The starting design was a 120-residue nanobody (VHH) that had no reliably predicted position on its target, a DUF86 domain-containing protein from Chloroflexota. All structures and binding effects described here came from computation, and none was measured in an experiment.

Target sequence: MSKKSPADYLRDLLQELDDIATFTSEGKPGFFTDAKTRKAVIRSYEVIGEIAKRLPDNLRNANPQVDWRKLIGFRDFLAHHYEEVILEFIWDAVDDLPALRATITKMLDDLVVGE

Starting nanobody: QLQLVESGGGLVQAGGSLRLSCTASGRALIMGWFRQGPGKEREFVARISYGGLTTYYADSVKGRFTISRDNAKNTLYLQMNSLKSEDTAVYYCAASQLGNAEYEEDYASWGKGTRVTVSS

In silico complex, binder last:
């Protein structure tokens, strides 16, 4: 099985961001009342953190506008809180994601153009 | 439209520090600072995402300025260190509800500005 390229990882990251946008499209009340949606969003955050961890060091270092430590470490925070506290925190984090998506899109474009 | 009110401007010696604040009437996805020096076009200084996951700085201020926000108070900050005469400008707070607020046009809400003067 061949290894994913950095561009493949960025495409996967963008897919997870788009999935979260879809899962949260009904807004905060829908997120708080639907346990399936909450589990899906949490899983997508876990995948995003793992992808960020697997990116080459030089790619992360070239993009200091992203707080990579915060993004990679989000899983550990989620493990130590009661469900209701976690939900509010997760919802607040959703508002960070449009700016992250814009940054990841530019990183991918730069890699593709450079090829 | 959000109401944005800047404060913290003033006269400061070169090499000194100043902290600007901007109180917003509500929340915005992106908040940022722009500035306009004497006889110059308004230019981008810094912007920050809602939770601070992403931040951007103009090259001229990197390493000297730090943008931050306190969402509980709907307040944006700009810590300006190692100030230079070139930093003399009116500083404007701006807010956008767009996820990609790269351009001045993406900011629908603006403050009236606070003046910073850096003397030698």
């Amino acid at each position: 099985m061949s290894k994913k390229s950095p561009a493949d990882y960025l495409r996967d990251l963008l897919q997870e961001l788009d999935d979260i946008a879809t899962f949260t499209s009904e807004g905060k009340p829908g997120f708080f009342t639907d346990a399936k949606t909450r589990k899906a969003v949490i899983r997508s955050y876990e995948v995003i953190g793992e992808i960020a961890k697997r990116l080459p060091d030089n790619l992360r270092n070239a993009n200091p506008q992203v707080d990579w430590r915060k993004l990679i470490g989000f899983r550990d925070f989620l493990a130590h809180h009661y469900e209701e506290v976690i939900l509010e925190f997760i919802w607040d984090a959703v508002d960070d994601l449009p700016a992250l998506r814009a940054t990841i899109t530019k990183m991918l474009d730069d890699l593709v153009v450079g090829e | 439209q959000l109401q944005l009110v800047e404060s913290g401007g003033g006269l400061v010696q070169a090499g000194g520090s100043l902290r600007l604040s901007c109180t917003a009437s509500g929340r915005a996805l992106i908040m940022g600072w722009f500035r306009q020096g004497p006889g110059k076009e308004r230019e981008f200084v810094a912007r920050i995402s809602y939770g601070g996951l992403t931040t951007y700085y103009a090259d001229s201020v990197k390493g000297r300025f730090t943008i931050s926000r306190d969402n509980a108070k709907n307040t944006l900050y700009l810590q300006m260190n190692s100030l230079k005469s070139e930093d003399t400008a009116v500083y404007y707070c701006a807010a956008s509800q767009l996820g990609n607020a790269e351009y001045e046009e993406d900011y629908a809400s603006w403050g009236k500005g606070t003046r910073v003067t850096v003397s030698s």

Residues are numbered sequentially along each chain, without an antibody numbering scheme. Each trial was built on and compared with the parent sequence, meaning the best design up to that point.

## Trial 1: p.Tyr50Arg

With p.Tyr50Arg, computed binding went down. The mutation exchanged an aromatic ring on the binder for a flexible, positively charged side chain. Neither version could be placed on the target with confidence, so no contact explained the decline. Tyr50 stayed.

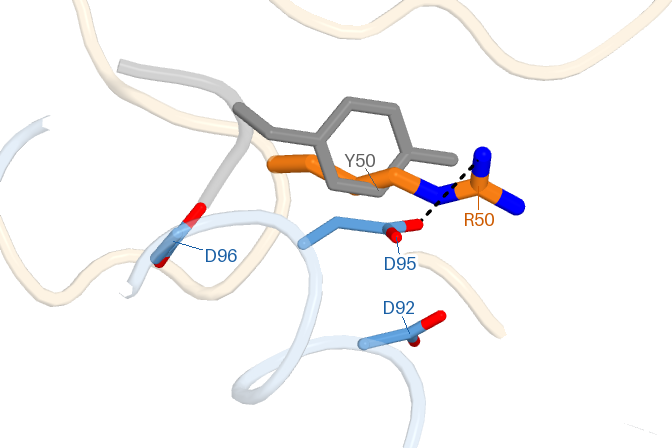
The binder mutation p.Tyr50Arg, with the old side chain in gray, the new one in orange, and target residues Asp92, Asp95 and Asp96 in blue. Throughout, dashed lines are the polar contacts of just the one model drawn; only those that persist from model to model count as bonds in the text.

## Trial 2: p.Gly99Glu

The mutation p.Gly99Glu lowered computed binding. Glutamate added bulk and negative charge where the binder had had no side chain, and it allowed the backbone less freedom. With the complex still uncertain, these effects could not be told apart, and the parent sequence was kept.

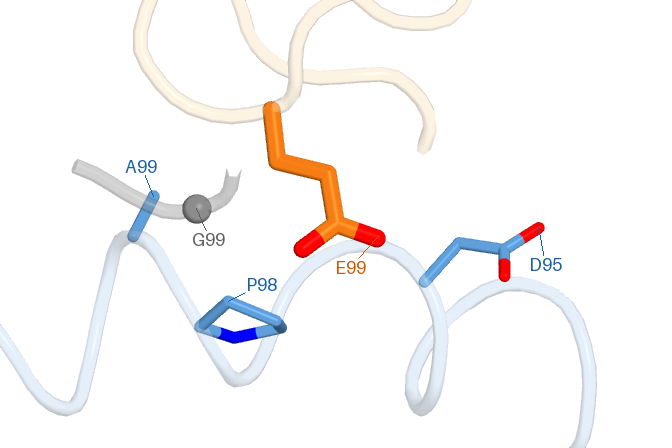
Close-up of p.Gly99Glu with target residues Asp95, Pro98 and Ala99.

## Trial 3: p.Asn100Tyr

Computed binding fell with p.Asn100Tyr. Replacing a small polar amide with a large aromatic side chain left the nanobody without a dependable placement, so there were no contacts to interpret. The mutation was dropped.

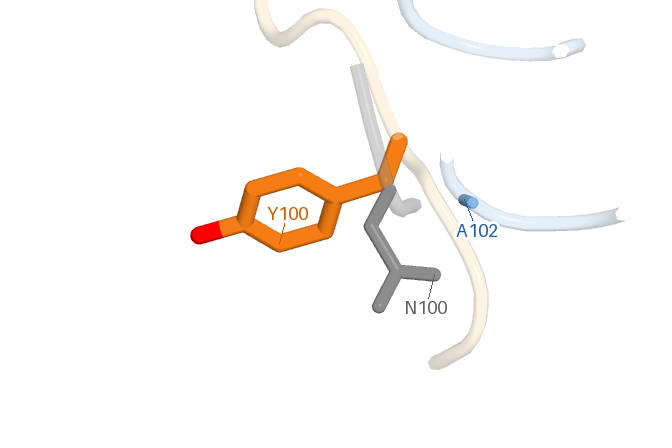
The p.Asn100Tyr site beside target Ala102.

## Trial 4: p.Tyr50Phe and p.Thr55Ser

Together, p.Tyr50Phe and p.Thr55Ser improved the modelled interface, and both entered the parent sequence. The nanobody now took up a defined position. Its Phe50 lay against Asp92 and Asp95 on a target helix and made a backbone hydrogen bond to target Asp96. Binder Ser55 formed a backbone-to-backbone hydrogen bond with Gln65 in a target loop.

Each mutation removed one small group, a hydroxyl at position 50 and a methyl at position 55. Either trim may have allowed a closer fit, but neither was tested alone, so the gain belonged to the pair.

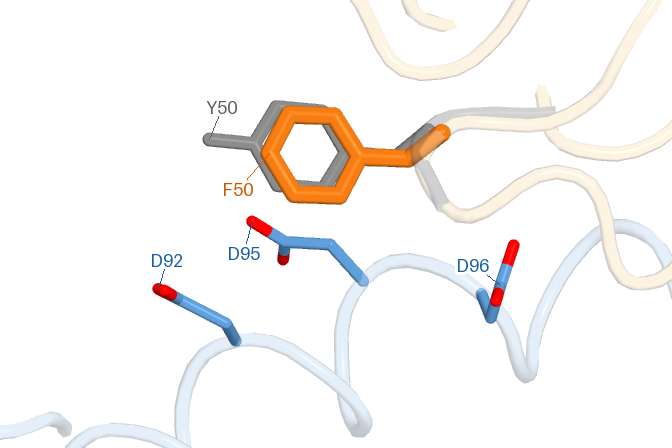
The p.Tyr50Phe mutation with target Asp92, Asp95 and Asp96.

## Trial 5: p.Ser49Arg and p.Asn100Met

Combining p.Ser49Arg with p.Asn100Met sent computed binding sharply down. In the parent sequence, Ser49 hydrogen-bonded to target Asp96 and Asn100 rested on target Ala102, whereas the variant had no trustworthy placement. Arginine might have complemented the aspartate in charge, but it was possibly too long for a space that suited serine. Methionine could also have contributed, and neither was kept.

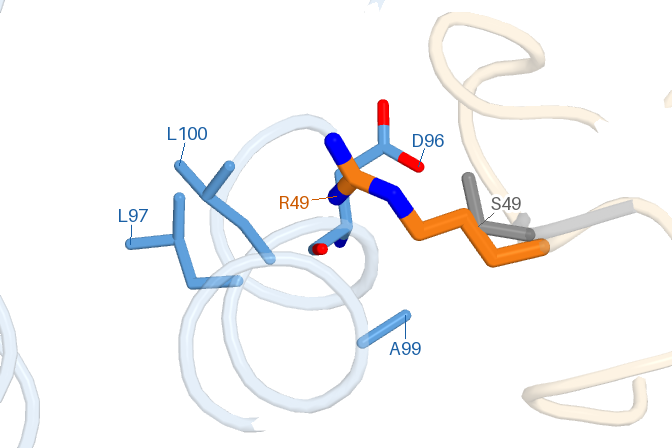
The p.Ser49Arg mutation overlaid on the parent sequence's pose, with target Asp96, Leu97, Ala99 and Leu100.

## Trial 6: p.Leu53Tyr

The modelled interface deteriorated severely with p.Leu53Tyr. Binder Leu53 had nestled among target Asp67, Lys70, Leu71, Asp96 and Leu100, while its backbone hydrogen-bonded to that of Asp67. With tyrosine, the complex was no longer well defined. The target's leucines probably offered a snug hydrophobic seat that could not take a longer, rigid ring with a polar tip. Leu53 was retained.

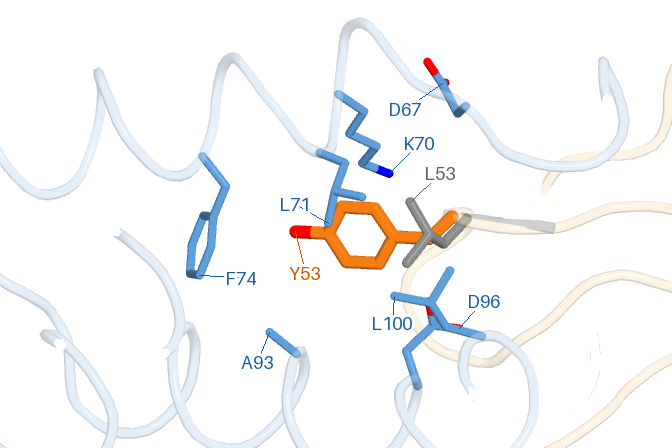
Close-up of p.Leu53Tyr among target residues including Asp67, Lys70, Leu71, Asp96 and Leu100.

## Trial 7: p.Gly51Asp

Introducing p.Gly51Asp caused a large drop in computed binding. The backbone of binder Gly51 had hydrogen-bonded to target Lys70 and Asp96, and the variant could not be positioned reliably. So close an approach may have left no room for a side chain, with repulsion from Asp96 a possible further cost. The parent sequence kept its glycine.

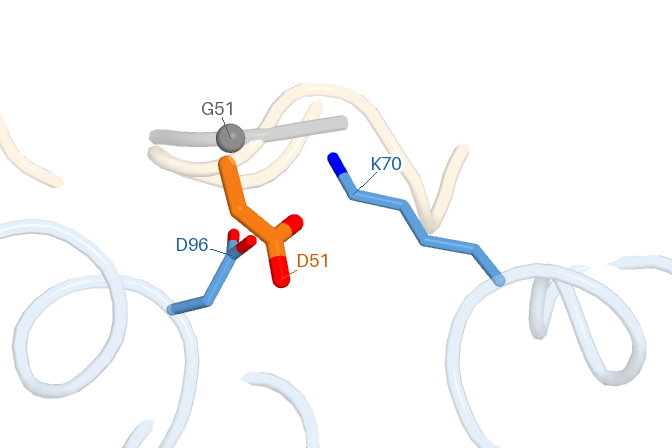
The p.Gly51Asp variant superimposed on the parent sequence's pose, with target Lys70 and Asp96.

## Trial 8: p.Thr54Asn and p.Gly99Val

When p.Thr54Asn and p.Gly99Val were made together, computed binding went down steeply. Binder Thr54 had sat against target Val66 and Leu100, while Gly99 only grazed target Pro98, Ala99 and Ala102. No convincing arrangement remained afterwards. Asparagine may have been too polar for its neighbours, or valine too bulky beside the helix. The trial could not separate the two, and both were discarded.

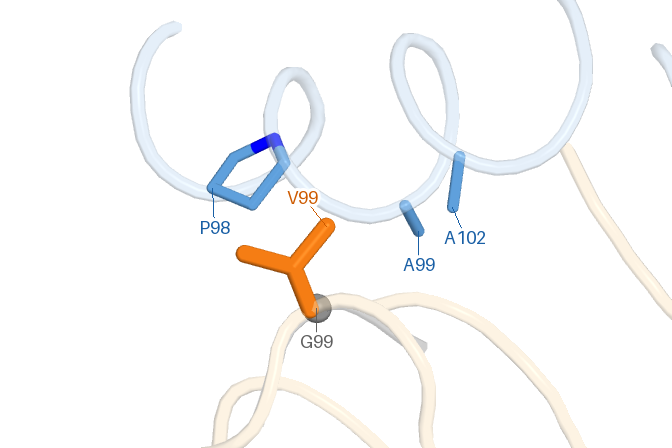
The p.Gly99Val mutation laid onto the parent sequence's pose, with target Pro98, Ala99 and Ala102.

## Trial 9: p.Phe50Arg and p.Gly99Ala

The pair p.Phe50Arg and p.Gly99Ala made the modelled interface much worse and was not carried forward. Binder Phe50 had covered target Asp92 and Asp95, and Gly99 had skimmed the helical surface nearby. Although arginine looked like a natural partner for the aspartates, the nanobody lost its defined position. The ring's flat surface may have mattered more than opposite charge, though the added methyl at position 99 could have shared the blame.

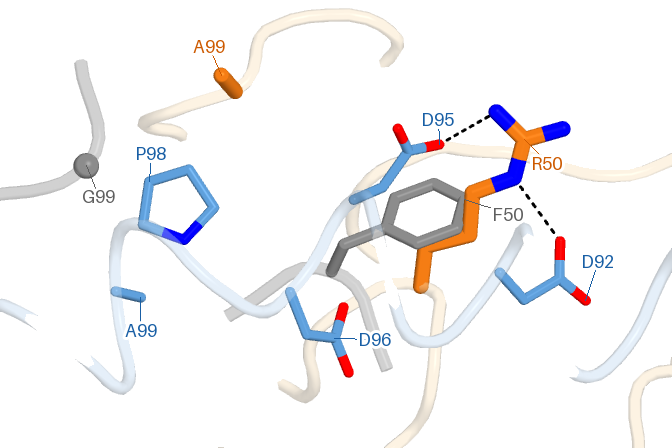
The mutations p.Phe50Arg and p.Gly99Ala with target Asp92, Asp95, Asp96, Pro98 and Ala99.

## Trial 10: p.Thr54Arg

Computed binding dropped heavily with p.Thr54Arg. The binder's compact threonine had fitted against target Val66 and Leu100, but the arginine variant had no clear placement. A long, charged side chain was probably hard to accommodate against these nonpolar residues. The parent sequence was unchanged.

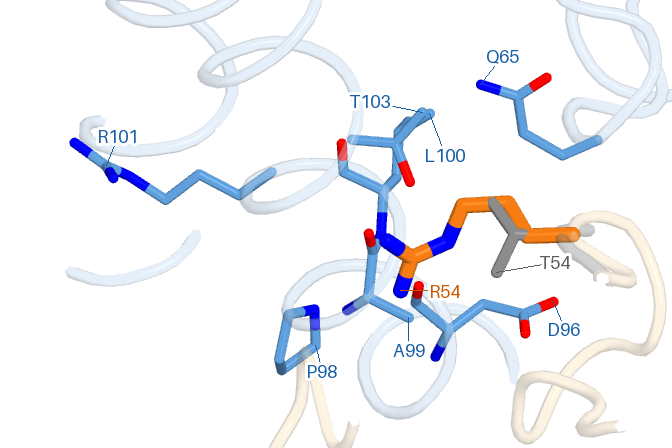
The p.Thr54Arg variant overlaid on the parent sequence's pose, with target residues including Gln65, Ala99, Leu100 and Thr103.

## Trial 11: p.Asn100Leu

After p.Asn100Leu, the modelled interface deteriorated. Binder Asn100 had touched target Ala102, and with leucine the arrangement of the two chains became uncertain. Since the side chains were of broadly similar size, the result suggested that this position preferred a polar group despite the neighbouring alanine. Leucine was not adopted.

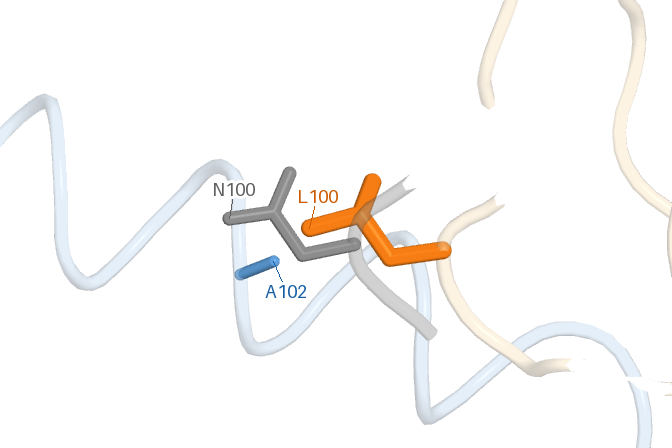
Close-up of p.Asn100Leu and target Ala102.

## Trial 12: p.Phe50Arg and p.Gly99Ser

With p.Phe50Arg and p.Gly99Ser, computed binding fell far below that of the parent sequence. The binder's ring contact with target Asp92 and Asp95 was removed, its glycine near target Pro98 and Ala99 gained a side chain, and no reliable complex emerged. Arginine at position 50 was a plausible common cause here and in trial 9, but both variants also lacked Gly99. Neither mutation was kept.

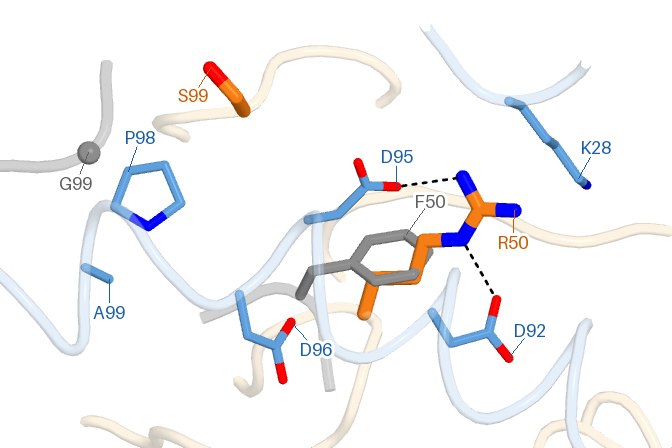
The mutations p.Phe50Arg and p.Gly99Ser with target residues including Asp92, Asp95, Asp96, Pro98 and Ala99.

## Trial 13: p.Phe50Leu

On its own, p.Phe50Leu brought computed binding down. Leucine preserved the hydrophobic character of binder Phe50, which had lain across target Asp92 and Asp95, yet the placement became doubtful. This pointed to a need for the ring's breadth or flatness as well as its nonpolar surface. Phe50 stayed.

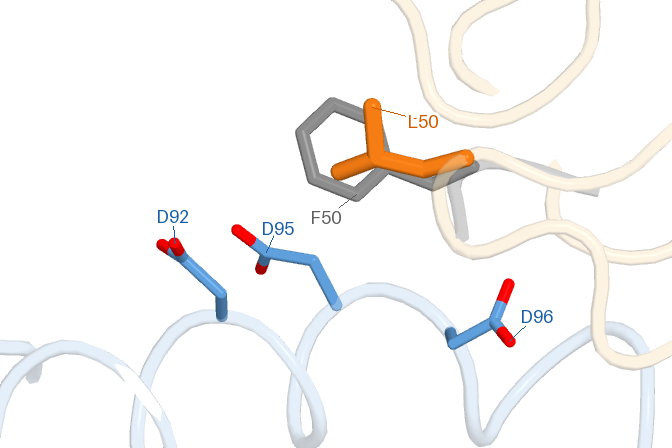
The p.Phe50Leu site with target Asp92, Asp95 and Asp96.

## Trial 14: p.Asn100Asp

Computed binding went up with p.Asn100Asp, which joined the parent sequence. Binder Asp100 kept the contact that asparagine had made with target Ala102 and added a salt bridge to target Lys106. Aspartate supplied a negative charge with almost no change in shape, which probably let it attract the lysine without disturbing the fit. That reading agreed with the poorer results for uncharged tyrosine and leucine here.

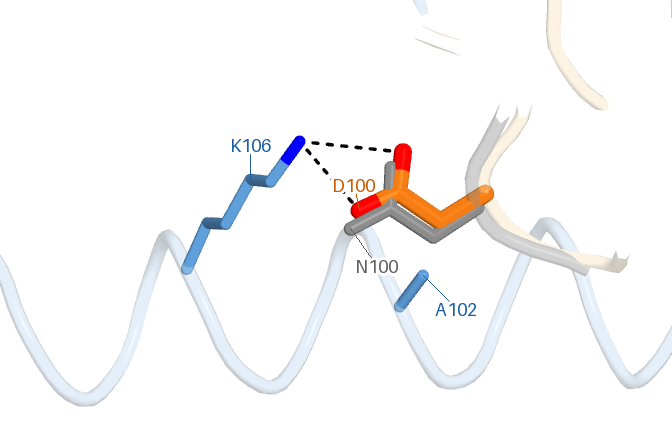
Close-up of p.Asn100Asp with target Ala102 and Lys106.

## Trial 15: p.Gly51Ala

The mutation p.Gly51Ala caused a severe deterioration of the modelled interface and was rejected. Binder Gly51 had offered its backbone to target Lys70 and Asp96, and a single added methyl was enough to leave the complex unresolved. Taken with the aspartate variant, this implied that the position depended on glycine's small size or on a backbone conformation that other residues adopt poorly.

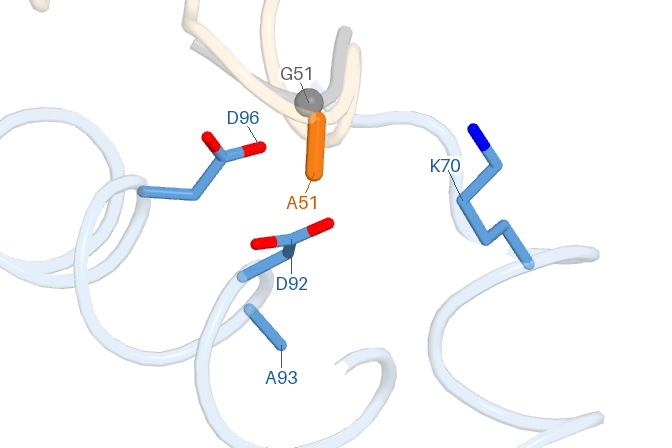
The p.Gly51Ala mutation among target Lys70, Asp92, Ala93 and Asp96.

## Trial 16: p.Thr54Val

With p.Thr54Val, the modelled interface improved, and the variant became the parent sequence. Binder Thr54 had contacted target Val66 and Leu100. Valine stayed against Leu100 and met target Gln65 and Ala99 in place of Val66. Swapping a hydroxyl for a methyl preserved the compact, branched shape and probably matched this largely nonpolar patch better. The losses with arginine and, less directly, asparagine were consistent with that preference.

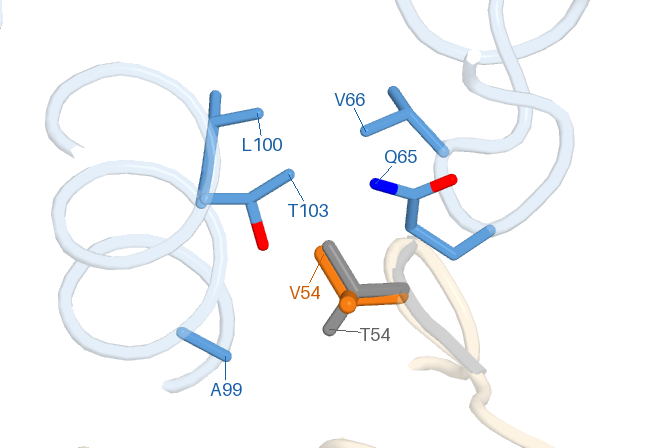
Close-up of p.Thr54Val with target Gln65, Val66, Ala99, Leu100 and Thr103.

## Trial 17: p.Gly99Tyr

Computed binding went down sharply with p.Gly99Tyr, so the parent sequence stood. Binder Gly99 had only brushed target Pro98 and Ala99. Tyrosine pressed against target Pro98 and Ala102, but binder Asp100 lost its own contact with Ala102. The ring may therefore have gained its place by displacing its neighbour. Every other variant with a side chain at position 99 had also fared worse, although only glutamate had been tested alone.

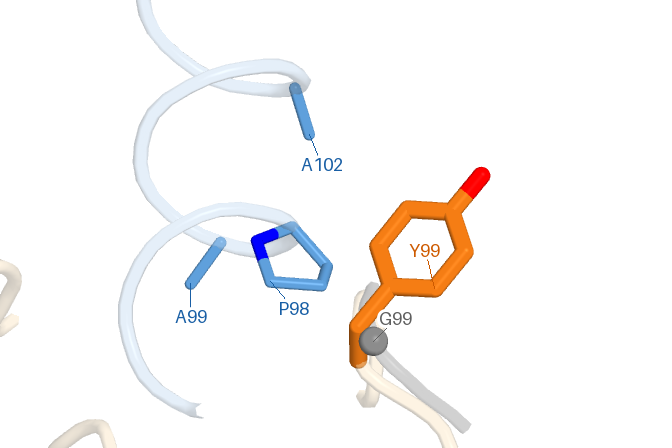
The p.Gly99Tyr mutation with target Pro98, Ala99 and Ala102.

## The best design and what the target favored

The highest-ranked design was the variant from trial 16, carrying p.Tyr50Phe, p.Thr54Val, p.Thr55Ser and p.Asn100Asp. Its computed binding was far above that of the starting design, and its interface was predicted with moderate confidence.

Final nanobody: QLQLVESGGGLVQAGGSLRLSCTASGRALIMGWFRQGPGKEREFVARISFGGLVSYYADSVKGRFTISRDNAKNTLYLQMNSLKSEDTAVYYCAASQLGDAEYEEDYASWGKGTRVTVSS

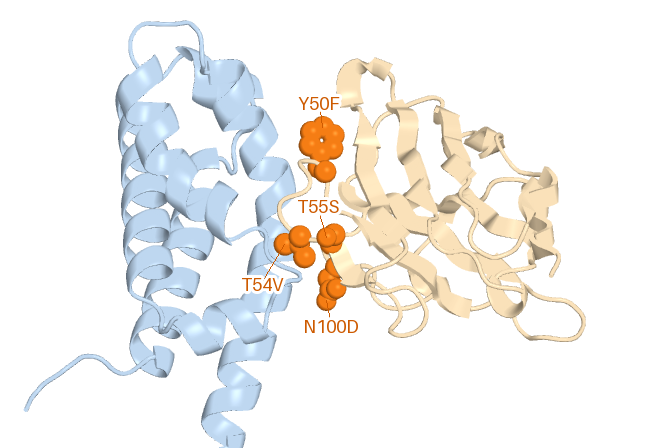
The whole final complex, with the target in pale blue, the binder in pale orange, and the side chains that differ from the start as orange spheres.

Binder residues 49 to 56 carried most of the modelled interface, spanning the target's helical surface and its loop from Gln65 to Asp67. Target Asp96 was the hub, hydrogen-bonding with Ser49 and with the backbones of Phe50, Gly51 and Gly52. Binder Leu53 and Ser55 paired with the backbone of the target loop, while Tyr56 leaned on target Gln65 and hydrogen-bonded to Thr103. Elsewhere, binder Arg27 formed salt bridges with target Asp92 and Asp95, and binder Leu29 rested on Asp95. Positions 27, 29, 52 and 56 were never varied, so their preferences remained open.

In the binder, the predictions favored phenylalanine at 50, glycine at 51 and 99, leucine at 53, and a small, branched, nonpolar residue at 54. Serine suited 49 and 55, though neither position was changed in isolation. At 100 they favored a short acidic side chain, with the caution that its salt bridge to target Lys106 did not appear in the final model, where only the Ala102 contact remained.

The predictions disfavored side chains in place of Gly51 or Gly99, a larger ring at 53, and hydrophobic or aromatic replacements at 100. They also disfavored every variant with arginine at 49, 50 or 54, despite the nearby target aspartates. At its centre, this acidic site appeared to want close packing and backbone hydrogen bonds more than added positive charge.